Engineer: The binder covers a surface of flavin reductase where a nonpolar patch lies beside loops and strands bearing positively charged side chains.

The target sequence is: MNGTAGDEPVPGPASVSPGGTGGGPPDGFVESMAQLAAGVGVVCVRDGRDDLGVTVTALTSISLDPPLFMVSLATASYVSEVLDRVDRWAVSLLGGSQATIASRFASKGRPGARLLLAGTPHHRGAASEALIVEGGVAALECETVQRVTAGDHTLFIARVLAVPYVEDTRPPLLRLRSRYRALS

The starting binder is: DDDDDADDPSTPAGRRRTIIMLLIALLWFIKNPDNVRGEDDPDNDNYEEIGQAVIEELIQQIIKLLKQL

Computed backbone of the complex, before any changes:
């Protein structure tokens, strides 16, 4: 494993991007990640009287037994802060006609999820108490079992509690080359 | 089930509340056009087109519900 832990080239404050992120990723990193086609989900979580949500493309199944799913969220984001203390949440995997929903939930400073979904069919998940967007390709209700901080993101690894729907005939929404695209 | 009725546009009270919520959302997106560029997606090159599509969709949803009053 890691034999030497003290090999940090930049003083402690560098871990929080002093002066506009000194190191940054190597050239081409962002461009290479843009080539990785990804499904698009909306993570929703209930926090007391509030419903919050965020669009995520850093998601994947992890295990069948136990059934595990993972999302990666920016640690500084408000939804990540809520997921640090609320264990149950839902993810709605969006369909090809739902790019505007993805954009709403990706917006900086966005209003709460109930406002964003006011004209969109949705329901409250029985297992998670989170909002679930209808009209997509699938939805999962999840309970976090492990949290891993990785750089500026936190991985939320969760047991899948329920699958409210799967629509295997609807084209999925994809993120590819920095754009939302329908597969059809 | 007061919480469900507030979110269900199929009832008269739900339609009125939904129209108000859609107007609030519409105002937010009109006033915050640059915020459609997401934080978790550093290279969102078509955000302007998607932002206009959000505004258009909200307007159409409002018009549809107003016709039902």

How do they meet?

Analyst: The binder's first helix lies against target L115, A118 and the loop from S107 to P111. Its second helix meets target K108, the following loop reaches target R175 and S178, and its third helix crosses target T100 and R104. All structures and outcomes here are computed predictions, with no binding measured.

Engineer: Describe the change in predicted affinity from M to W at position 21.

Analyst: Predicted affinity falls. In the first helix, methionine rests against target R114, L115 and A118. Tryptophan keeps only L115, and the binder shifts, bringing its A25 against that leucine. The rigid ring may be too bulky for this spot.

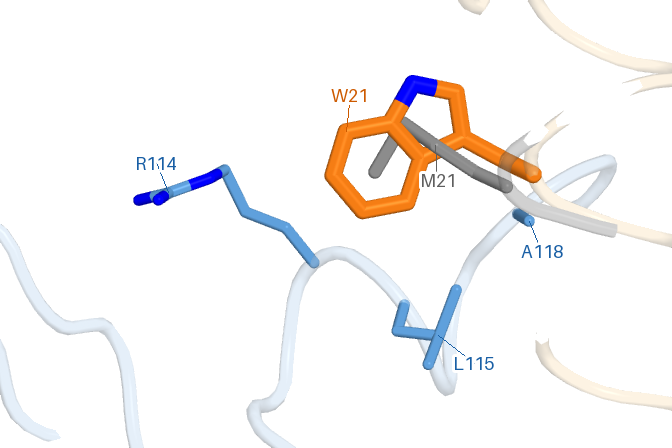
M to W at position 21 beside target R114, L115 and A118, with the old side chain gray, the new one orange and target residues blue. The close-ups each come from a single predicted structure, whose polar contacts are dashed; the text counts only contacts that most of the models share.

Engineer: Would you expect M to S at position 21 to help engagement?

Analyst: No, predicted engagement seems unaffected. Serine only grazes target L115 and A118, which suggests that methionine's fuller packing is dispensable. The start remains the best design so far.

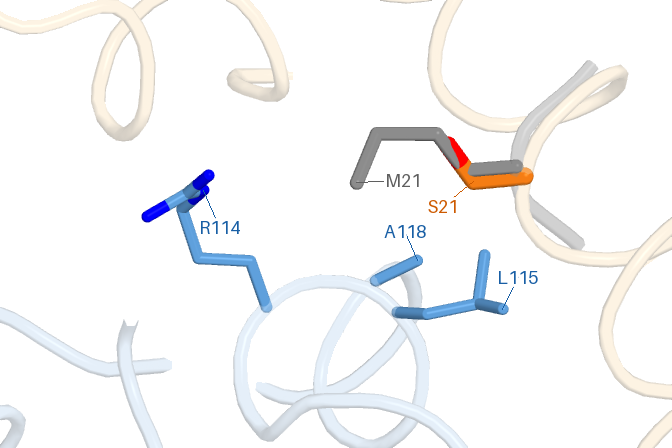
M to S at position 21, with target R114, L115 and A118.

Engineer: Should M to V at position 21, with E to A at position 49, keep, gain or lose binding?

Analyst: It is predicted to lose binding. Originally M21 lies on the patch around target L115, and E49, in the third helix, brushes target R179. This design cannot be placed reliably on the target, so no new contacts explain the loss, and neither substitution can be singled out.

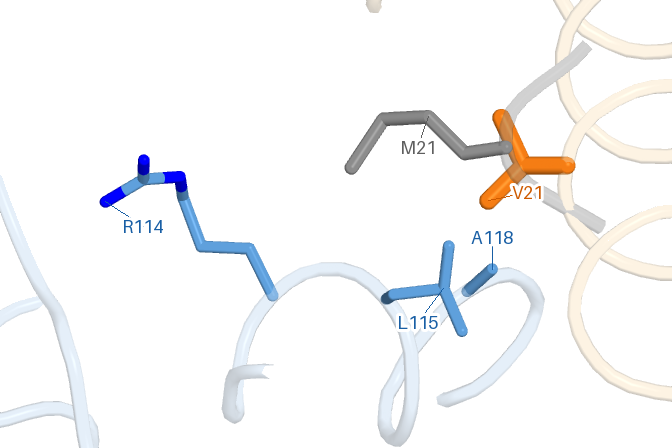
M to V at position 21, with target R114, L115 and A118.

Engineer: True or false: with T to Y at position 18 and I to T at position 50, predicted binding is weaker than in the best design so far.

Analyst: True, it is predicted to bind less well. In the first helix, tyrosine extends threonine's contact with target A118 to G119, while position 50, in the third helix, still skims target S103. Binder W28 gains a hydrogen bond to the target G109 backbone, but binder D41 loses its salt bridge to target R175, which may contribute to the decline.

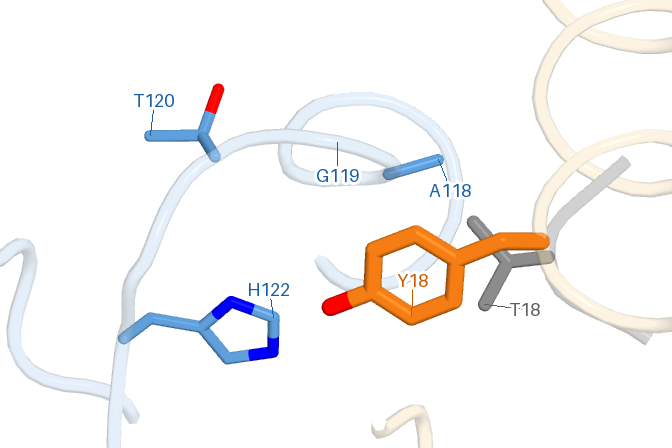
T to Y at position 18, with target A118, G119, T120 and H122.

Engineer: What happens to predicted affinity with I to L at position 24 and D to A at position 45?

Analyst: Predicted affinity holds steady. Leucine rests on target L115 as isoleucine does, consistent with their similar size and nonpolar character. In the binder's loop, D45 has no lasting partner, and alanine only brushes target S178 and R179.

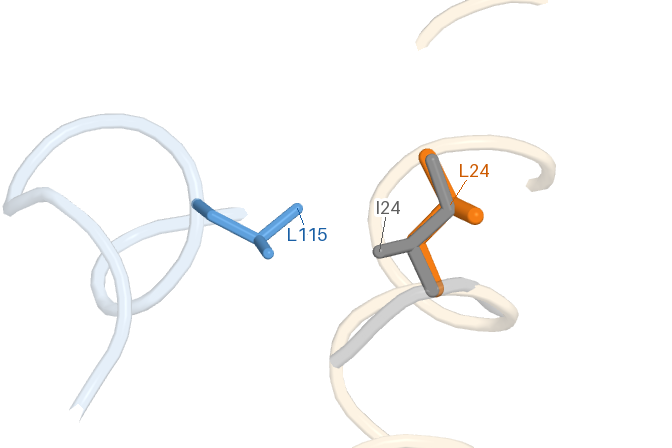
I to L at position 24, with target L115.

Engineer: Would T to I at position 18, with V to Y at position 36, help the binder engage?

Analyst: No, modelled engagement is about the same. Threonine's packing against target A118 becomes a light touch on A118 and G119. In the second helix, valine grazes target S103 and S107, and tyrosine only S107. Neither larger side chain finds a snug fit.

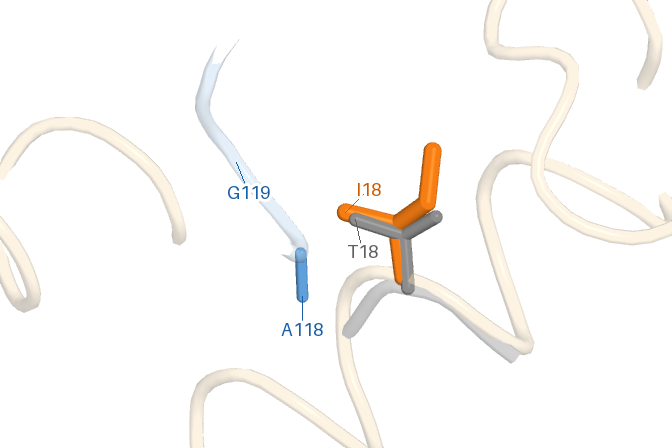
T to I at position 18, with target A118 and G119.

Engineer: Is V to H at position 54 expected to keep, gain or lose binding?

Analyst: It is expected to lose a great deal. Valine, in the third helix, sits against target T100 and R104, whereas the histidine design has no dependable bound arrangement. A polar ring probably fits poorly against the threonine's methyl group and the arginine's hydrocarbon stem.

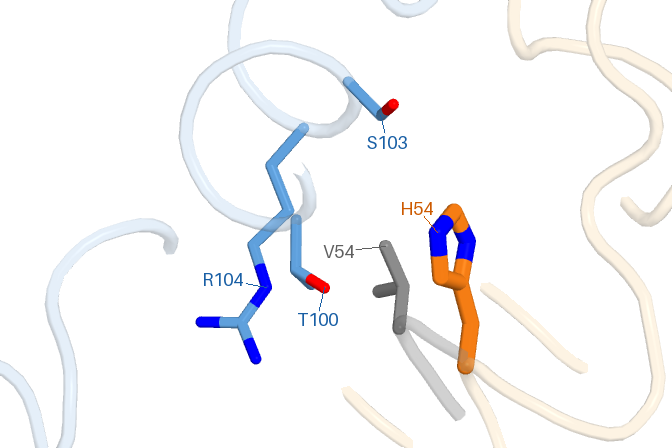
V to H at position 54, with target T100, S103 and R104.

Engineer: True or false: R to M at position 37, with E to W at position 39, weakens predicted binding.

Analyst: False, it is predicted to bind about as well. Both original residues meet target K108, the arginine only lightly. The binder shifts, setting methionine against target Y180 and tryptophan against target M1 and V30, while its D41 loses the bridge to target R175. New packing may offset that loss.

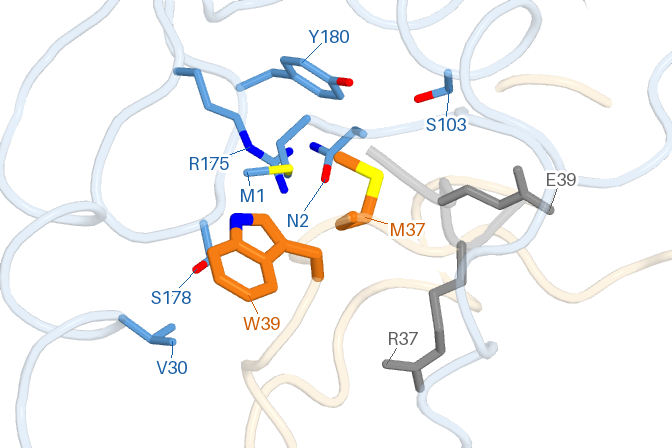
E to W at position 39 and R to M at position 37, with target residues including M1, V30 and Y180.

Engineer: Describe the effect on predicted affinity of M to K at position 21.

Analyst: Predicted affinity stays level. Lysine keeps the packing against target L115 and A118, plausibly through its flexible carbon chain. It leaves target R114, which forms a salt bridge with binder D3.

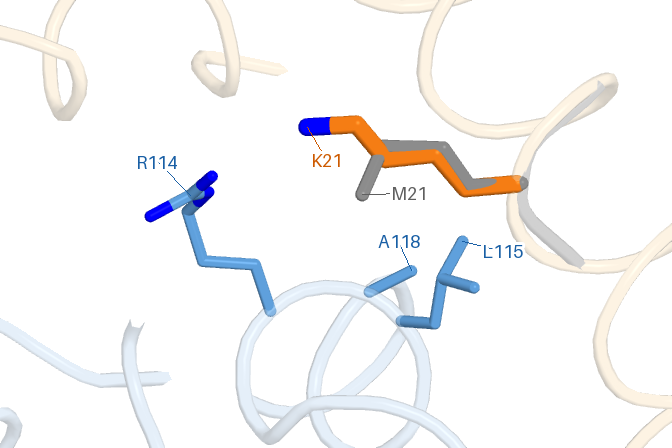
M to K at position 21, with target R114, L115 and A118.

Engineer: Would you expect D to Q at position 41 to help?

Analyst: No, predicted engagement hardly changes. Neutral glutamine gives up this loop's salt bridge to target R175 and finds no steady partner. Binder R37 settles against target K108, while binder N35 loses a hydrogen bond to that lysine's backbone. The bridge appears dispensable here.

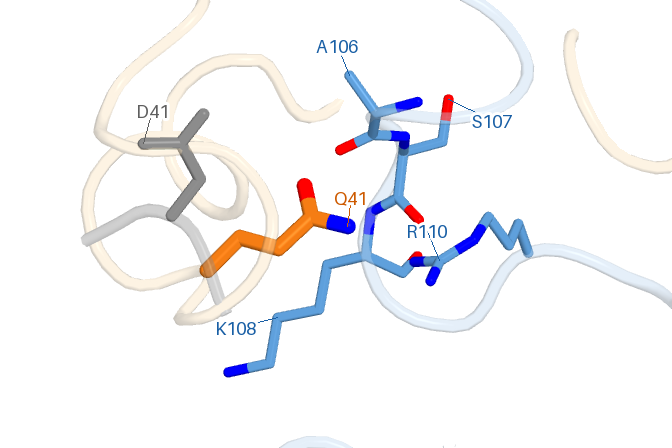
D to Q at position 41, with target A106, S107, K108 and R110.

Engineer: Should T to Y at position 18, on its own, keep, gain or lose binding?

Analyst: A large loss is predicted. Threonine lies against target A118, but with tyrosine the binder's placement is too uncertain to read contacts from. Both designs with this ring fare worse, so its bulk may be unwelcome. Contacts do not explain why the loss is milder alongside binder T50. The start is still the best design so far.

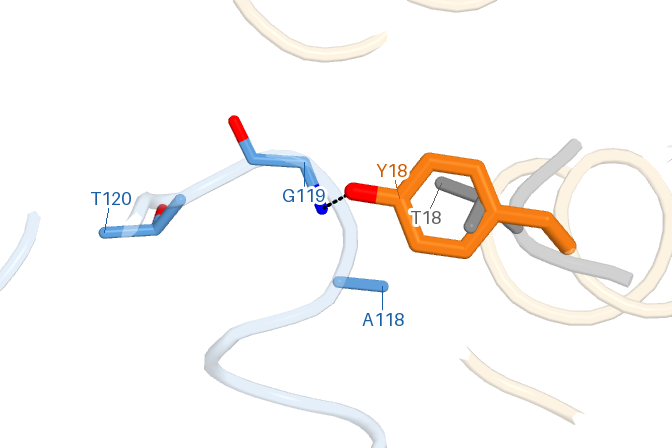
T to Y at position 18, with target A118, G119 and T120.

Engineer: True or false: D to E at position 40, with I to E at position 50, weakens predicted binding.

Analyst: False, it is predicted to bind better, and both substitutions carry forward. Where I50 only skims target S103, E50 forms a salt bridge with target R175 and lies against Y180. In the loop, D40 brushes target T55, A74 and H153, while E40 has no steady contact. Binder D41 and N46 also gain hydrogen bonds to target S178. Placing an acid within reach of the arginine is a plausible cause, although the pair does not isolate it.

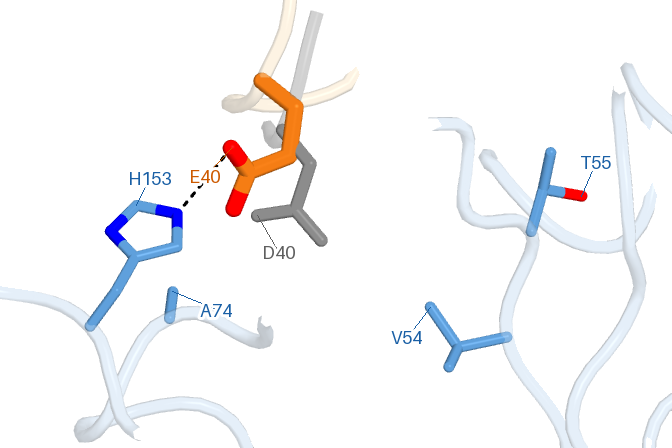
D to E at position 40, with target V54, T55, A74 and H153.

Engineer: From that design, how does predicted affinity change with V to T at position 36?

Analyst: Predicted affinity holds steady, so valine stays. It lightly touches target S103, A106 and S107, and the similarly sized threonine grazes only A106. Binder D41 loses its hydrogen bond to target S178 at no evident cost.

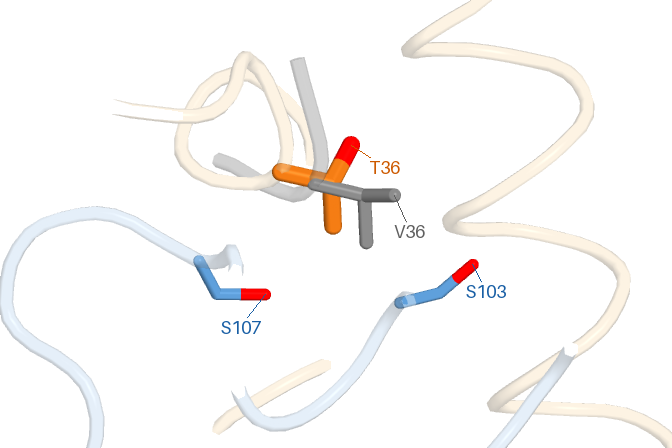
V to T at position 36, with target S103 and S107.

Engineer: Would F to L at position 29, with E to A at position 50, help engagement?

Analyst: No, it is expected to hinder engagement severely. F29, in the first helix, lies against target R104 and L116, but leucine meets R110 and P111 as the binder docks differently. Alanine loses glutamate's hold on target R175 and Y180. The missing ring, the missing charge or both could be responsible.

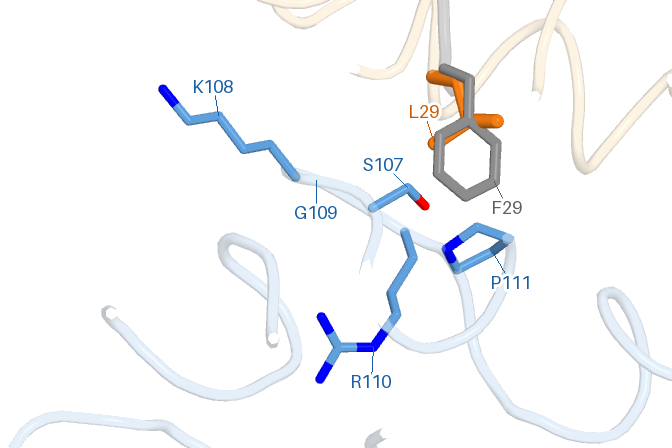
F to L at position 29, with target residues S107 through P111.

Engineer: With binder E40 and E50 in place, should D to Q at position 41 keep, gain or lose binding?

Analyst: It is predicted to keep it, and aspartate stays. The salt bridge to target R175 and hydrogen bond to S178 give way to glancing contacts with T55, V56, T57 and R175. Binder L22 and Q61 stop packing against target G119, while binder N44 gains a hydrogen bond to target R175, perhaps compensating.

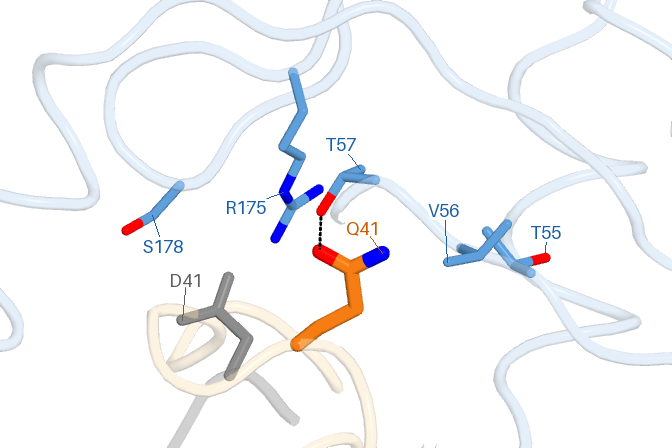
D to Q at position 41, with target T55, V56, T57, R175 and S178.

Engineer: True or false: V to I at position 54 weakens predicted binding.

Analyst: False, it is predicted to bind far better and becomes the best design so far. Isoleucine keeps valine's contacts with target T100 and R104 and adds S103. Its extra carbon probably fills spare room without histidine's polarity. Binder A25 and E39 now rest on target L115 and K108 respectively, and binder E50 hydrogen bonds to target S103. Binder M21 loses its packing against target L115, and binder N46 its bond to target S178.

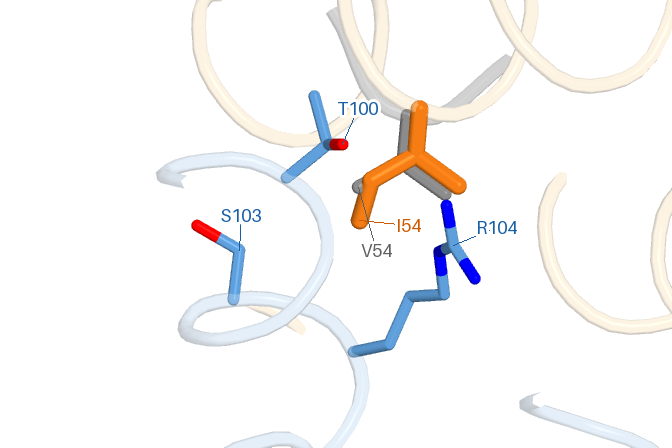
V to I at position 54, with target T100, S103 and R104.

Engineer: Describe the change in predicted affinity from N to E at position 35 with E to D at position 40.

Analyst: Predicted affinity is about the same, so neither is kept. In the second helix, E35 retains asparagine's packing and backbone-to-backbone hydrogen bond with target K108, but loses the side-chain bond. Binder E40, which by now hydrogen bonds to target H153, becomes a shorter acid that only brushes target A74. Neither lost bond seems essential.

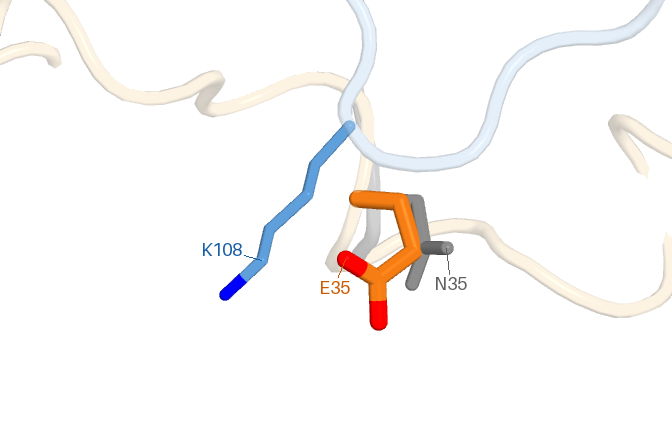
N to E at position 35, with target K108.

Engineer: Which design comes out best overall, and what does this target want from a binder?

Analyst: The best carries D to E at position 40, I to E at position 50 and V to I at position 54. It is predicted to bind far better than the start, with a confidently modelled interface.

Its sequence is: DDDDDADDPSTPAGRRRTIIMLLIALLWFIKNPDNVRGEEDPDNDNYEEEGQAIIEELIQQIIKLLKQL

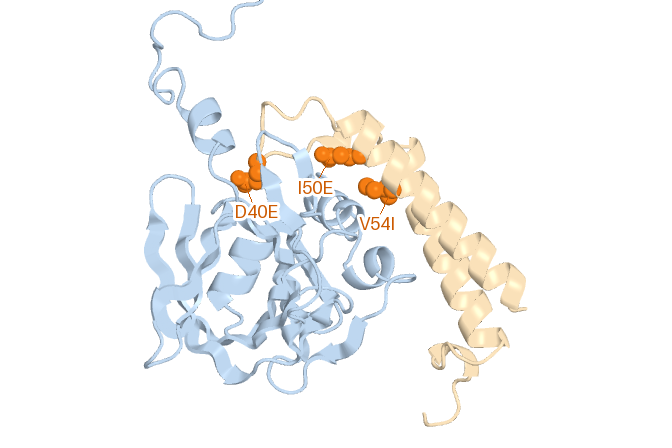
The whole final complex, with the target pale blue, the binder pale orange and side chains that differ from the start as orange spheres.

Analyst: The predictions most clearly favor a branched, nonpolar side chain at binder position 54, against target T100, S103 and R104, with isoleucine well ahead of valine. They also favor glutamate at position 50 facing target R175 and Y180, and keeping phenylalanine at 29 against target R104 and L116, though both lessons rest on paired substitutions. Binder L22, W28, E57 and Q61 supply further contacts, but their preferences are untested.

Binder positions 24, 35, 36 and 41 tolerate the alternatives tried, and position 21 accepts methionine, serine or lysine. The predictions favor avoiding histidine at 54, and keeping tyrosine at 18 and tryptophan at 21 away from the target patch around L115 and A118.